# Editing a minibinder against a Pseudomonas DUF1652 domain-containing protein

Target sequence: MFLSALELRNIVESSFLPKRCQCTLSPDLKMTVKVYSDGETDQLELLKTGIDANSLNGCREIKDLINELRSDMEHQANTQTLHPDRQAL

Starting binder: SEEDELDEEERRLLRRYGERFALYLLLLKDLIARADKLSLEHLEEFKRRNVEVMRQVAPPEVVEHFARRMDRLIEEVRRRRAQ

A model of the two together, with the target as the first chain:
Amino acid sequence: MFLSALELRNIVESSFLPKRCQCTLSPDLKMTVKVYSDGETDQLELLKTGIDANSLNGCREIKDLINELRSDMEHQANTQTLHPDRQAL
Amino acid sequence: SEEDELDEEERRLLRRYGERFALYLLLLKDLIARADKLSLEHLEEFKRRNVEVMRQVAPPEVVEHFARRMDRLIEEVRRRRAQ
């Protein structure tokens, strides 16, 4: 693997500032990325699972991943995919 | 500004460390492009967190370069917002 787990998590999390990002890496090198809103609510704006960290073999792959995650987050925020049932009853 | 061109130290570090250093340059360029969306407190926290991680996994001269570039960015942002 090109990067250590510590480096990879830190780079991904840093790419979403000012939003809080939690990046976790399982022992089988599957990565999960959670990004939360930076507003008054801690709303989940992105949840991506099953990312194959073992395929991230250079700067291009890391850059492509970050761009894809940002694109997905923008799409999910526009559709309210994670909290559509917060309405009363 | 010509801040996106590599200086002689950066060219040397890139030759010596290859893609490992190039990745930190990518992170810096990405942060600089987003800096207008970040508070000074966020920029300082970003510096502290990344330097702490880099000290564990990166060569000392790469860490020192990153820290100097972050200090330069933070000072420039502070100066611009004071105008």
């Amino acid at each position: 693997m090109f990067l250590s787990a510590l480096e990879l998590r830190n780079i991904v999390e840093s790419s979403f500032l000012p939003k809080r990002c939690q990046c976790t890496l399982s022992p089988d090198l599957k990565m999960t990325v959670k990004v939360y809103s930076d507003g008054e609510t801690d709303q989940l704006e992105l949840l991506k699972t099953g990312i194959d960290a073992n395929s991230l073999n250079g700067c291009r792959e890391i850059k492509d991943l970050i761009n894809e995650l940002r694109s997905d987050m923008e799409h999910q925020a526009n559709t309210q995919t994670l909290h559509p049932d917060r309405q009363a009853l | 500004s010509e801040e996106d061109e590599l200086d002689e130290e950066e060219r040397r570090l890139l030759r010596r460390y290859g893609e490992r250093f190039a990745l930190y340059l990518l992170l810096l360029k990405d942060l600089i492009a987003r800096a207008d969306k970040l508070s000074l407190e966020h920029l300082e926290e970003f510096k502290r967190r990344n330097v702490e991680v880099m000290r564990q996994v990166a060569p000392p001269e790469v860490v020192e370069h990153f820290a100097r570039r972050m200090d330069r960015l933070i000072e420039e942002v502070r100066r611009r917002r004071a105008q």

All structures and binding outcomes here came from a predictive model, not from measurements.

## Step 1: Tyr24 to Glu, Arg49 to Leu

These two binder edits were predicted to be harmless. Position 24, in helix 2, lost its hydrogen bond to the target's Glu7. Position 49, in helix 3, traded a salt bridge with the target's Glu13 for a glancing touch on Asn10. Neither polar link seemed essential in this setting, but with no gain, the starting binder remained the working design.

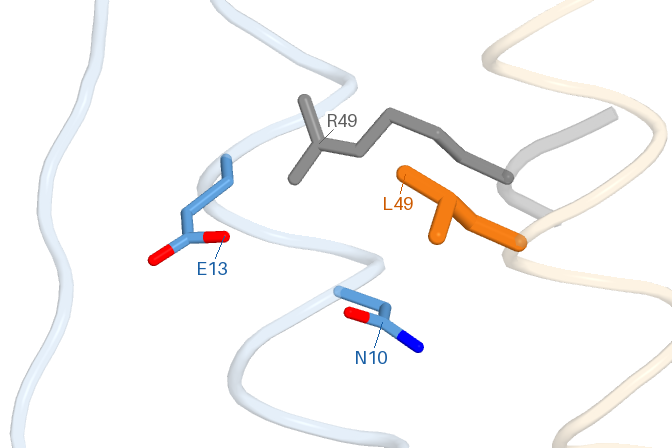
Arg49 to Leu near Asn10 and Glu13, with the old side chain gray, the new one orange and target residues blue. Dashes in these pictures mark polar contacts in a single prediction; the discussion ignores those that don't recur across predictions.

## Step 2: Leu26 to Asp, Leu38 to Met

The pair was about as likely to bind as the working design, by the model, and was dropped. Leu26 in helix 2 had rested against the target's Lys63, whereas Asp only grazed Lys63 and Cys59, forming no salt bridge despite its charge. In the loop after that helix, Met38 held the target's Leu17 but let go of Pro18.

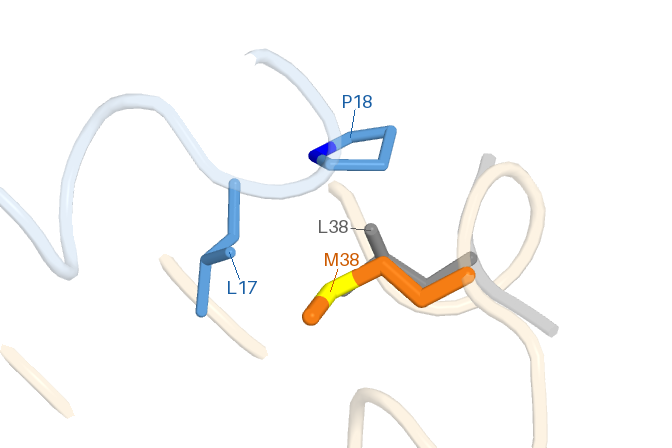
Leu38 to Met beside the target's Leu17 and Pro18.

## Step 3: Leu26 to Met, Leu38 to Phe

By the computed score, this variant tied with the working design, so neither edit was kept. Flexible Met26 reached the target's Cys59 as well as Lys63, and Phe38 covered Leu17 and Pro18 just as leucine had. Both sites appeared to tolerate different hydrophobic shapes.

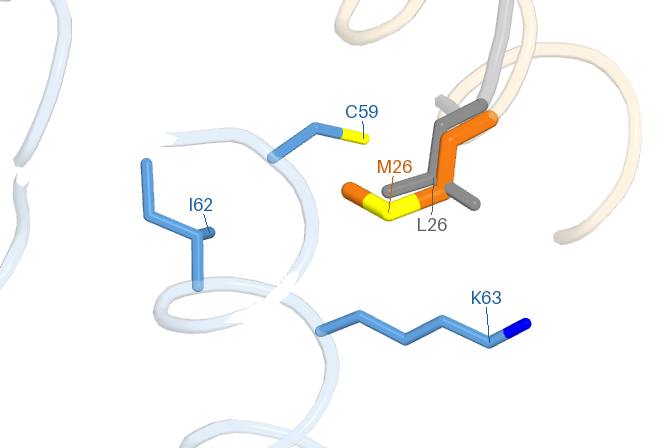
Leu26 to Met with the target's Cys59, Ile62 and Lys63.

## Step 4: Glu19 to Asp, Leu23 to Val, Leu26 to Tyr, Leu38 to Phe

Together these edits were predicted to be helpful, and all four entered the working design. In helix 2, Asp19 kept the hydrogen bond to the backbone of the target's Cys59, while its packing moved from Phe2 to Gly58 and Cys59. Val23 held the target's Ile11 and Ile62 but gave up Phe2, Leu3 and Cys59, and the binder's Ala22 now met Cys59. Tyr26 and Phe38 kept their predecessors' partners.

Shorter side chains at 19 and 23 may have let the helix sit closer, although no single edit can be credited.

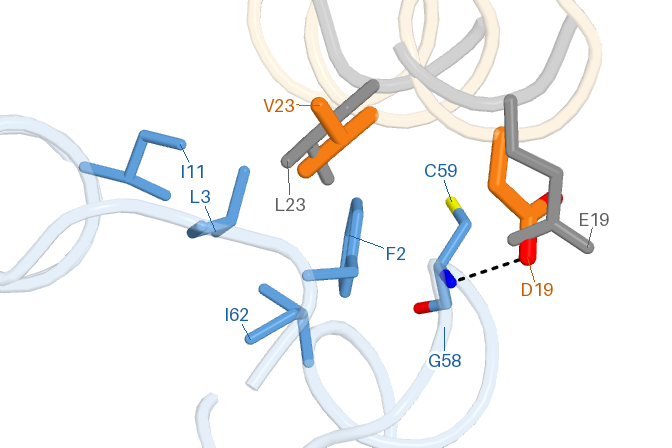
Leu23 to Val and Glu19 to Asp among the target's Phe2, Ile11, Gly58, Cys59 and Ile62.

## Step 5: Arg20 to His, Leu73 to Phe

The model rated this binder more likely to bind, and both edits were carried forward. Arg20 in helix 2 had made a salt bridge with the target's Glu7 and a hydrogen bond to the Phe2 backbone. The compact histidine ring instead lay against Glu7 and hydrogen-bonded to it, while the binder's Val23 picked up Cys59. Position 73, in helix 4, had no lasting target contact before or after, though Phe may have helped through the binder's own fold.

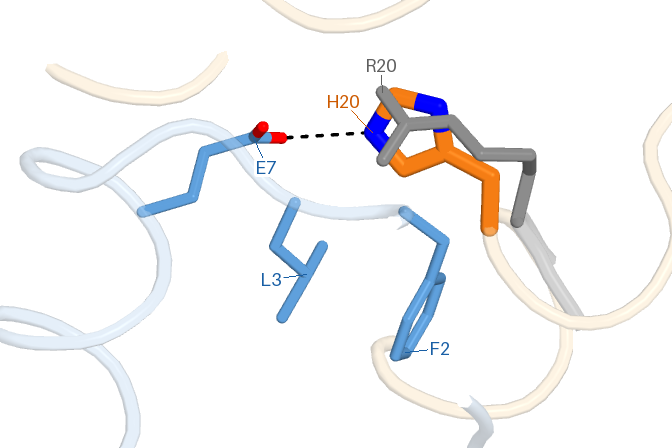
Arg20 to His near the target's Phe2, Leu3 and Glu7.

## Step 6: Ala22 to Gly, Val23 to Phe, Asp30 to Ser, Lys37 to Arg

This set of helix 2 edits was predicted to be very harmful and was discarded. Gly22 lost the target's Cys59, and Ser30 lost the salt bridge to Arg70. Phe23 reached the target's Leu3 and Gly58 while leaving Phe2, and the unedited binder Asp19 lost its hold on Gly58 and Cys59, hydrogen bond included. Arg37, like the lysine, only brushed the target's Pro18.

The bulky ring plausibly displaced Asp19, but glycine's tendency to loosen helices and the missing salt bridge could also have contributed.

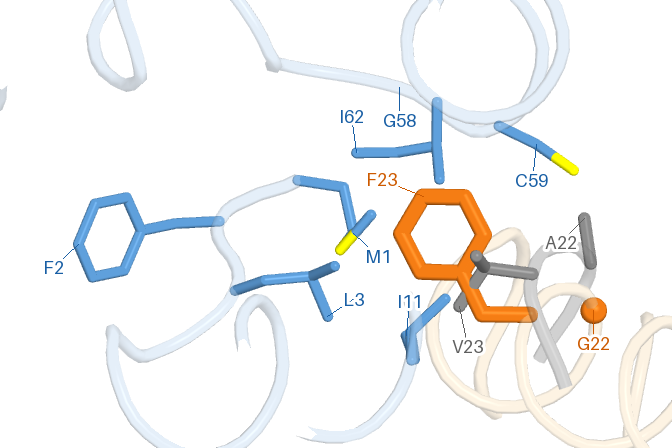
Val23 to Phe and Ala22 to Gly by the target's Leu3, Ile11, Gly58, Cys59 and Ile62.

## Step 7: His42 to Gln, Val57 to Asp

The result was superior by the computed score and became the working design. Both sites lay in helix 3. Val57 had simply leaned on the target's Glu7, whereas Asp kept that contact and also packed against and hydrogen-bonded to Ser4. Gln42 made less contact with the target's Pro18 than histidine had, and the binder's Val23 gained Leu3.

The new bond to Ser4 was the likeliest benefit, apparently outweighing the placement of one negative charge near another.

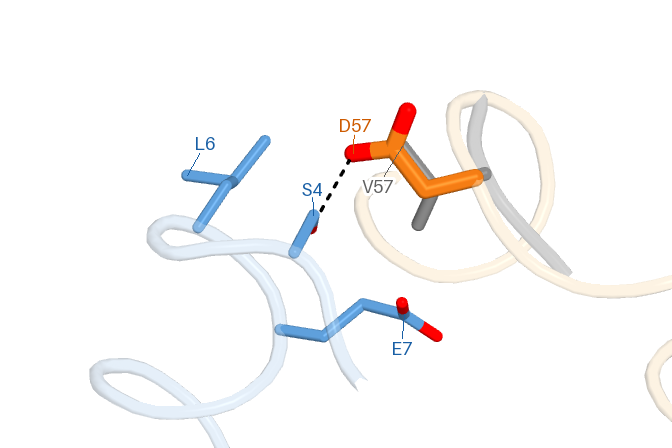
Val57 to Asp with the target's Ser4, Leu6 and Glu7.

## Step 8: Lys37 to Phe, Asp57 to Gln

These edits were predicted to be harmless, with no gain to carry forward. Phe37 sat on the target's Pro18, as Lys37 by now did. Gln57 preserved the hydrogen bond to the target's Ser4 and packed against Leu6 and Glu7. Removing the charge beside Glu7 brought no evident reward, suggesting that the repulsion had cost little.

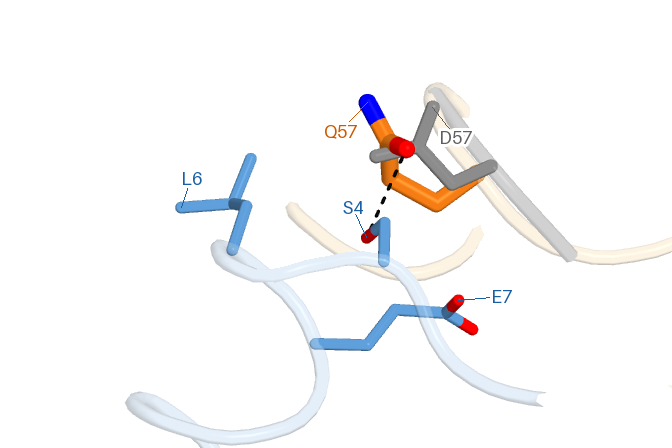
Asp57 to Gln next to the target's Ser4, Leu6 and Glu7.

## Step 9: Arg49 to Gln, Val53 to Trp

By the model, this variant was less likely to bind, and it was rejected. Gln49 lost arginine's links to the target's Asn10 and Glu13. Val53, a turn along helix 3, had fitted against the target's Leu6, Glu7 and Asn10, but the much larger Trp touched only Asn10. The binder's Asn50 also lost its hydrogen bond to Asn10. Since Arg49 had been replaceable in step 1, an oversized tryptophan was the stronger suspect.

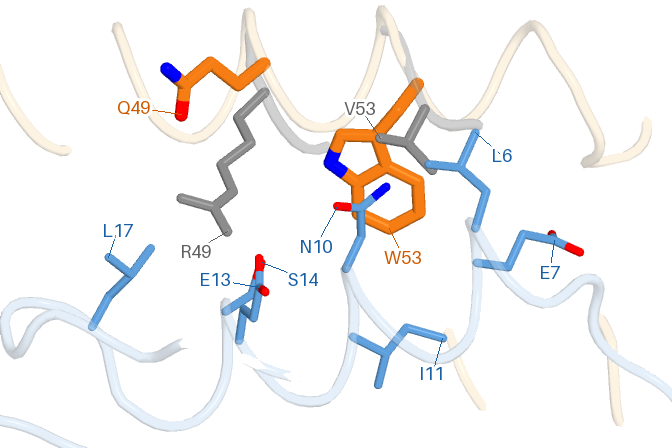
Val53 to Trp and Arg49 to Gln along the target's Leu6, Glu7, Asn10 and Glu13.

## Step 10: Asp57 to Ser, His65 to Ala

Predicted binding stayed about level, and the working design stood. Even the small hydroxyl side chain of Ser57 maintained the hydrogen bond to the target's Ser4, along with contact to Glu7. That pointed to hydrogen bonding, more than charge or length, as the position's job. Neither residue at 65, in helix 4, engaged the target steadily.

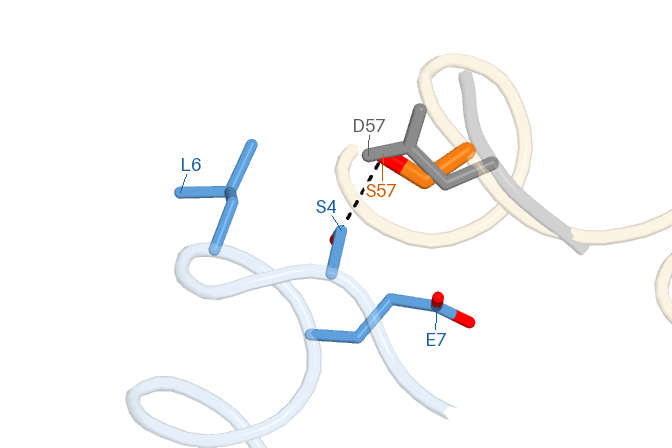
Asp57 to Ser near the target's Ser4, Leu6 and Glu7.

## Step 11: Tyr24 to Asn, Tyr26 to Met

The double edit was inferior by the computed score and was set aside. Tyr24 had been hydrogen-bonding to the target's Glu7 and packing against Ile11, and the shorter Asn did neither. Met26 kept the target's Lys63 but exchanged Ile66 for Cys59. Lost aromatic packing may explain the drop. Tyr24 had been dispensable in step 1, but its Ile11 contact had not yet formed then.

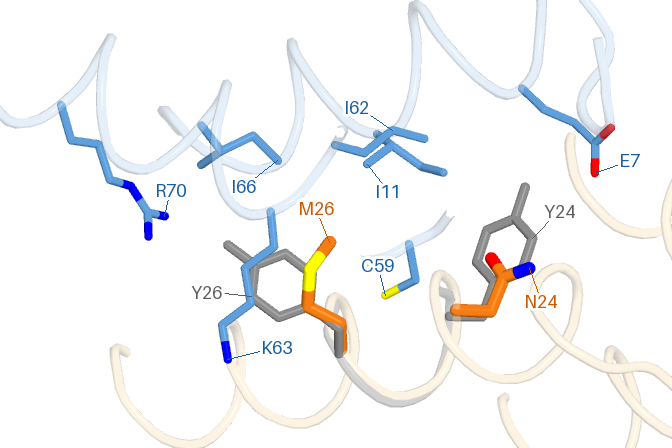
Tyr26 to Met and Tyr24 to Asn facing the target's Glu7, Ile11, Cys59, Lys63 and Ile66.

## Step 12: Tyr24 to His, Asn50 to Arg

The model predicted this combination to be harmful, so it was not adopted. His24 touched the target's Glu7 without tyrosine's hydrogen bond or Ile11 contact. In helix 3, Arg50 kept the bond to the target's Asn10, lost the one to Ser14 and formed a salt bridge with Glu7.

Meanwhile the binder's His20 lost its hydrogen bond to Glu7, and Val23 came away from Leu3 and Ile11. The new salt bridge seemingly could not make up for the disturbed contacts around it.

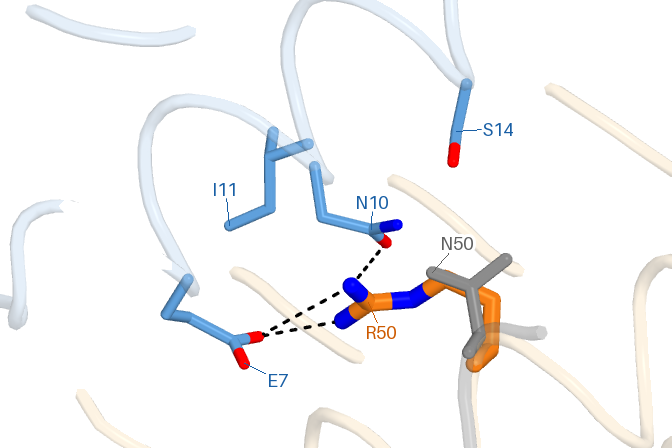
Asn50 to Arg among the target's Glu7, Asn10, Ile11 and Ser14.

## Step 13: Gln42 to Leu, Gln56 to Val

This helix 3 pair left the modelled likelihood of binding much the same and was not kept. Leu42 packed properly against the target's Pro18, but the binder's Lys37 lost that same proline, so one contact may just have replaced another. Val56 gave up a faint touch on the target's Leu6.

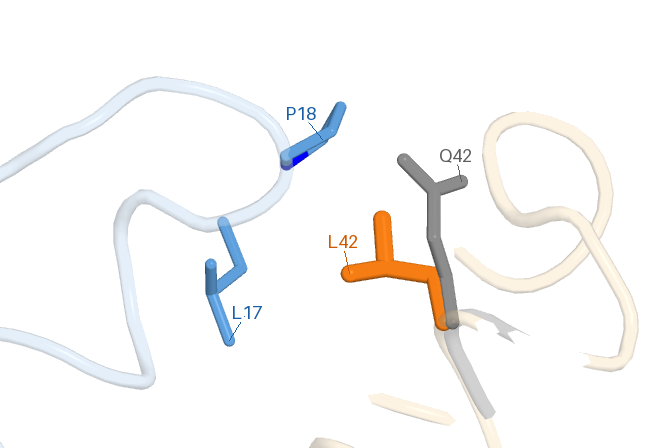
Gln42 to Leu beside the target's Leu17 and Pro18.

## Step 14: Tyr26 to Met, Leu31 to Val, Ser39 to Thr, Asp57 to Glu

Taken together, the four were predicted to be harmless, and the working design was retained. Glu57 preserved the bond to the target's Ser4 and added Leu6, still carrying a like charge near Glu7. Positions 31 in helix 2 and 39 in the loop stayed clear of the target. Met26 again swapped the target's Ile66 for Cys59, this time with no net penalty, which made Asn24 the likelier problem in step 11.

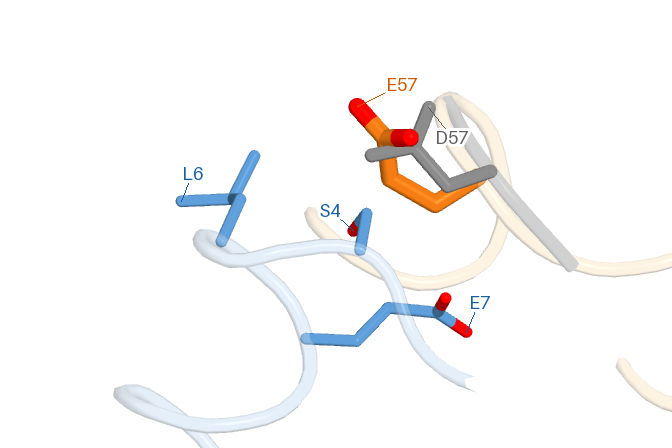
Asp57 to Glu with the target's Ser4, Leu6 and Glu7.

## Step 15: Asp19 to Phe, Asp30 to Gln

These edits made the binder less likely to bind, by the model, and were dropped. Phe19 spread over the target's Leu3, Asn57, Gly58, Cys59 and Ile62, but its ring could not hydrogen-bond to the Cys59 backbone. Gln30 replaced the salt bridge to the target's Arg70 with hydrogen bonds to Arg70 and Ser15. The binder's Val23 lost Phe2 and Cys59, and Tyr26 lost Ile66.

As in step 6, both polar anchors of helix 2 were disrupted together, so their separate importance remained unresolved.

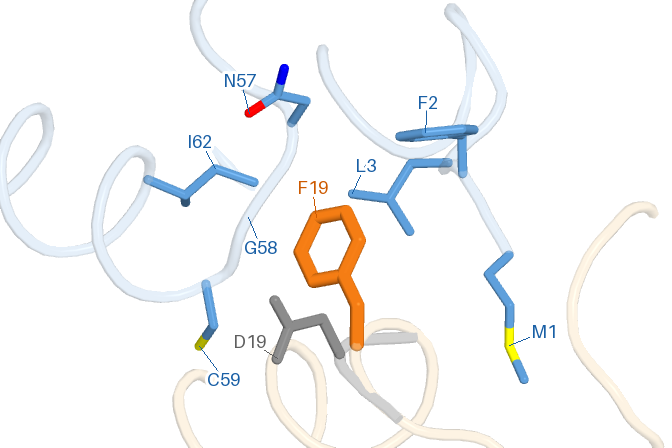
Asp19 to Phe against the target's Leu3, Asn57, Gly58, Cys59 and Ile62.

## Step 16: Arg49 to Leu, Asp57 to Asn

The computed score put this variant on a par with the working design, which stayed in place. Leu49 again gave up the salt bridge to the target's Glu13, and also a hydrogen bond to Asn10, at no apparent cost. The binder's Asn57 kept the bond to the target's Ser4, as every polar residue tried there had.

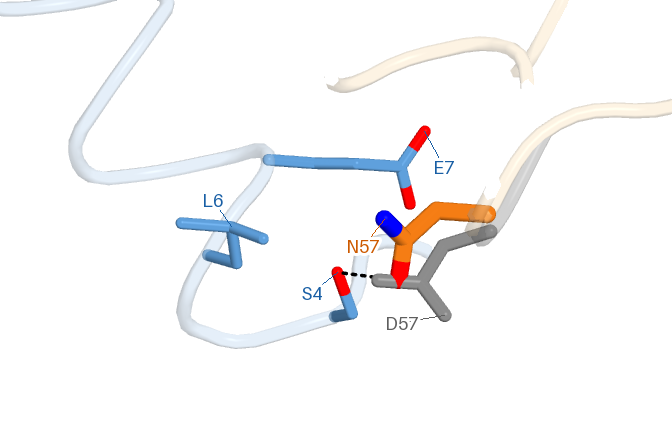
Asp57 to Asn near the target's Ser4, Leu6 and Glu7.

## The final design and what the target wants

The best design came from step 7. By the model, it was far more likely to bind than the starting binder, and its interface was confidently predicted. It carried Glu19 to Asp, Arg20 to His, Leu23 to Val, Leu26 to Tyr, Leu38 to Phe, His42 to Gln, Val57 to Asp and Leu73 to Phe.

Final binder: SEEDELDEEERRLLRRYGDHFAVYLYLLKDLIARADKFSLEQLEEFKRRNVEVMRQDAPPEVVEHFARRMDRFIEEVRRRRAQ

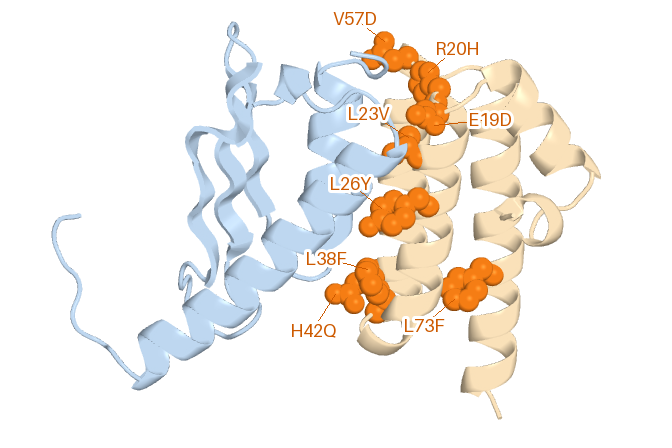
The final complex, with the target pale blue, the binder pale orange and side chains that differ from the start as orange spheres.

On binder helix 2, the predictions favored compact Ala22 and Val23 against the target's hydrophobic patch around Cys59 and Ile62. They were flanked by Asp19, bonded to the target's Cys59 backbone, and Asp30, paired with Arg70. The binder's His20 and Tyr24 supplied rings that hydrogen-bonded to the target's Glu7, with the tyrosine also covering Ile11.

On helix 3, they favored Asn50 bonded to the target's Asn10 and Ser14, a small hydrophobic residue at 53, and a polar residue at 57 able to bond to the target's Ser4, whether charged or not. The binder's Arg34 and Phe46 held the target's Ser14 to Leu17 stretch but were never varied. Binder positions 26, 37, 38, 42 and 49 were more forgiving.

The predictions argued against large aromatics at binder positions 19, 23 and 53, glycine at 22, arginine at 50, and giving up Asp30 or, in the improved interface, Tyr24. Each of those warnings came from edits made in combination. Overall, modelled binding favored a close fit with well-placed hydrogen bonds over added bulk.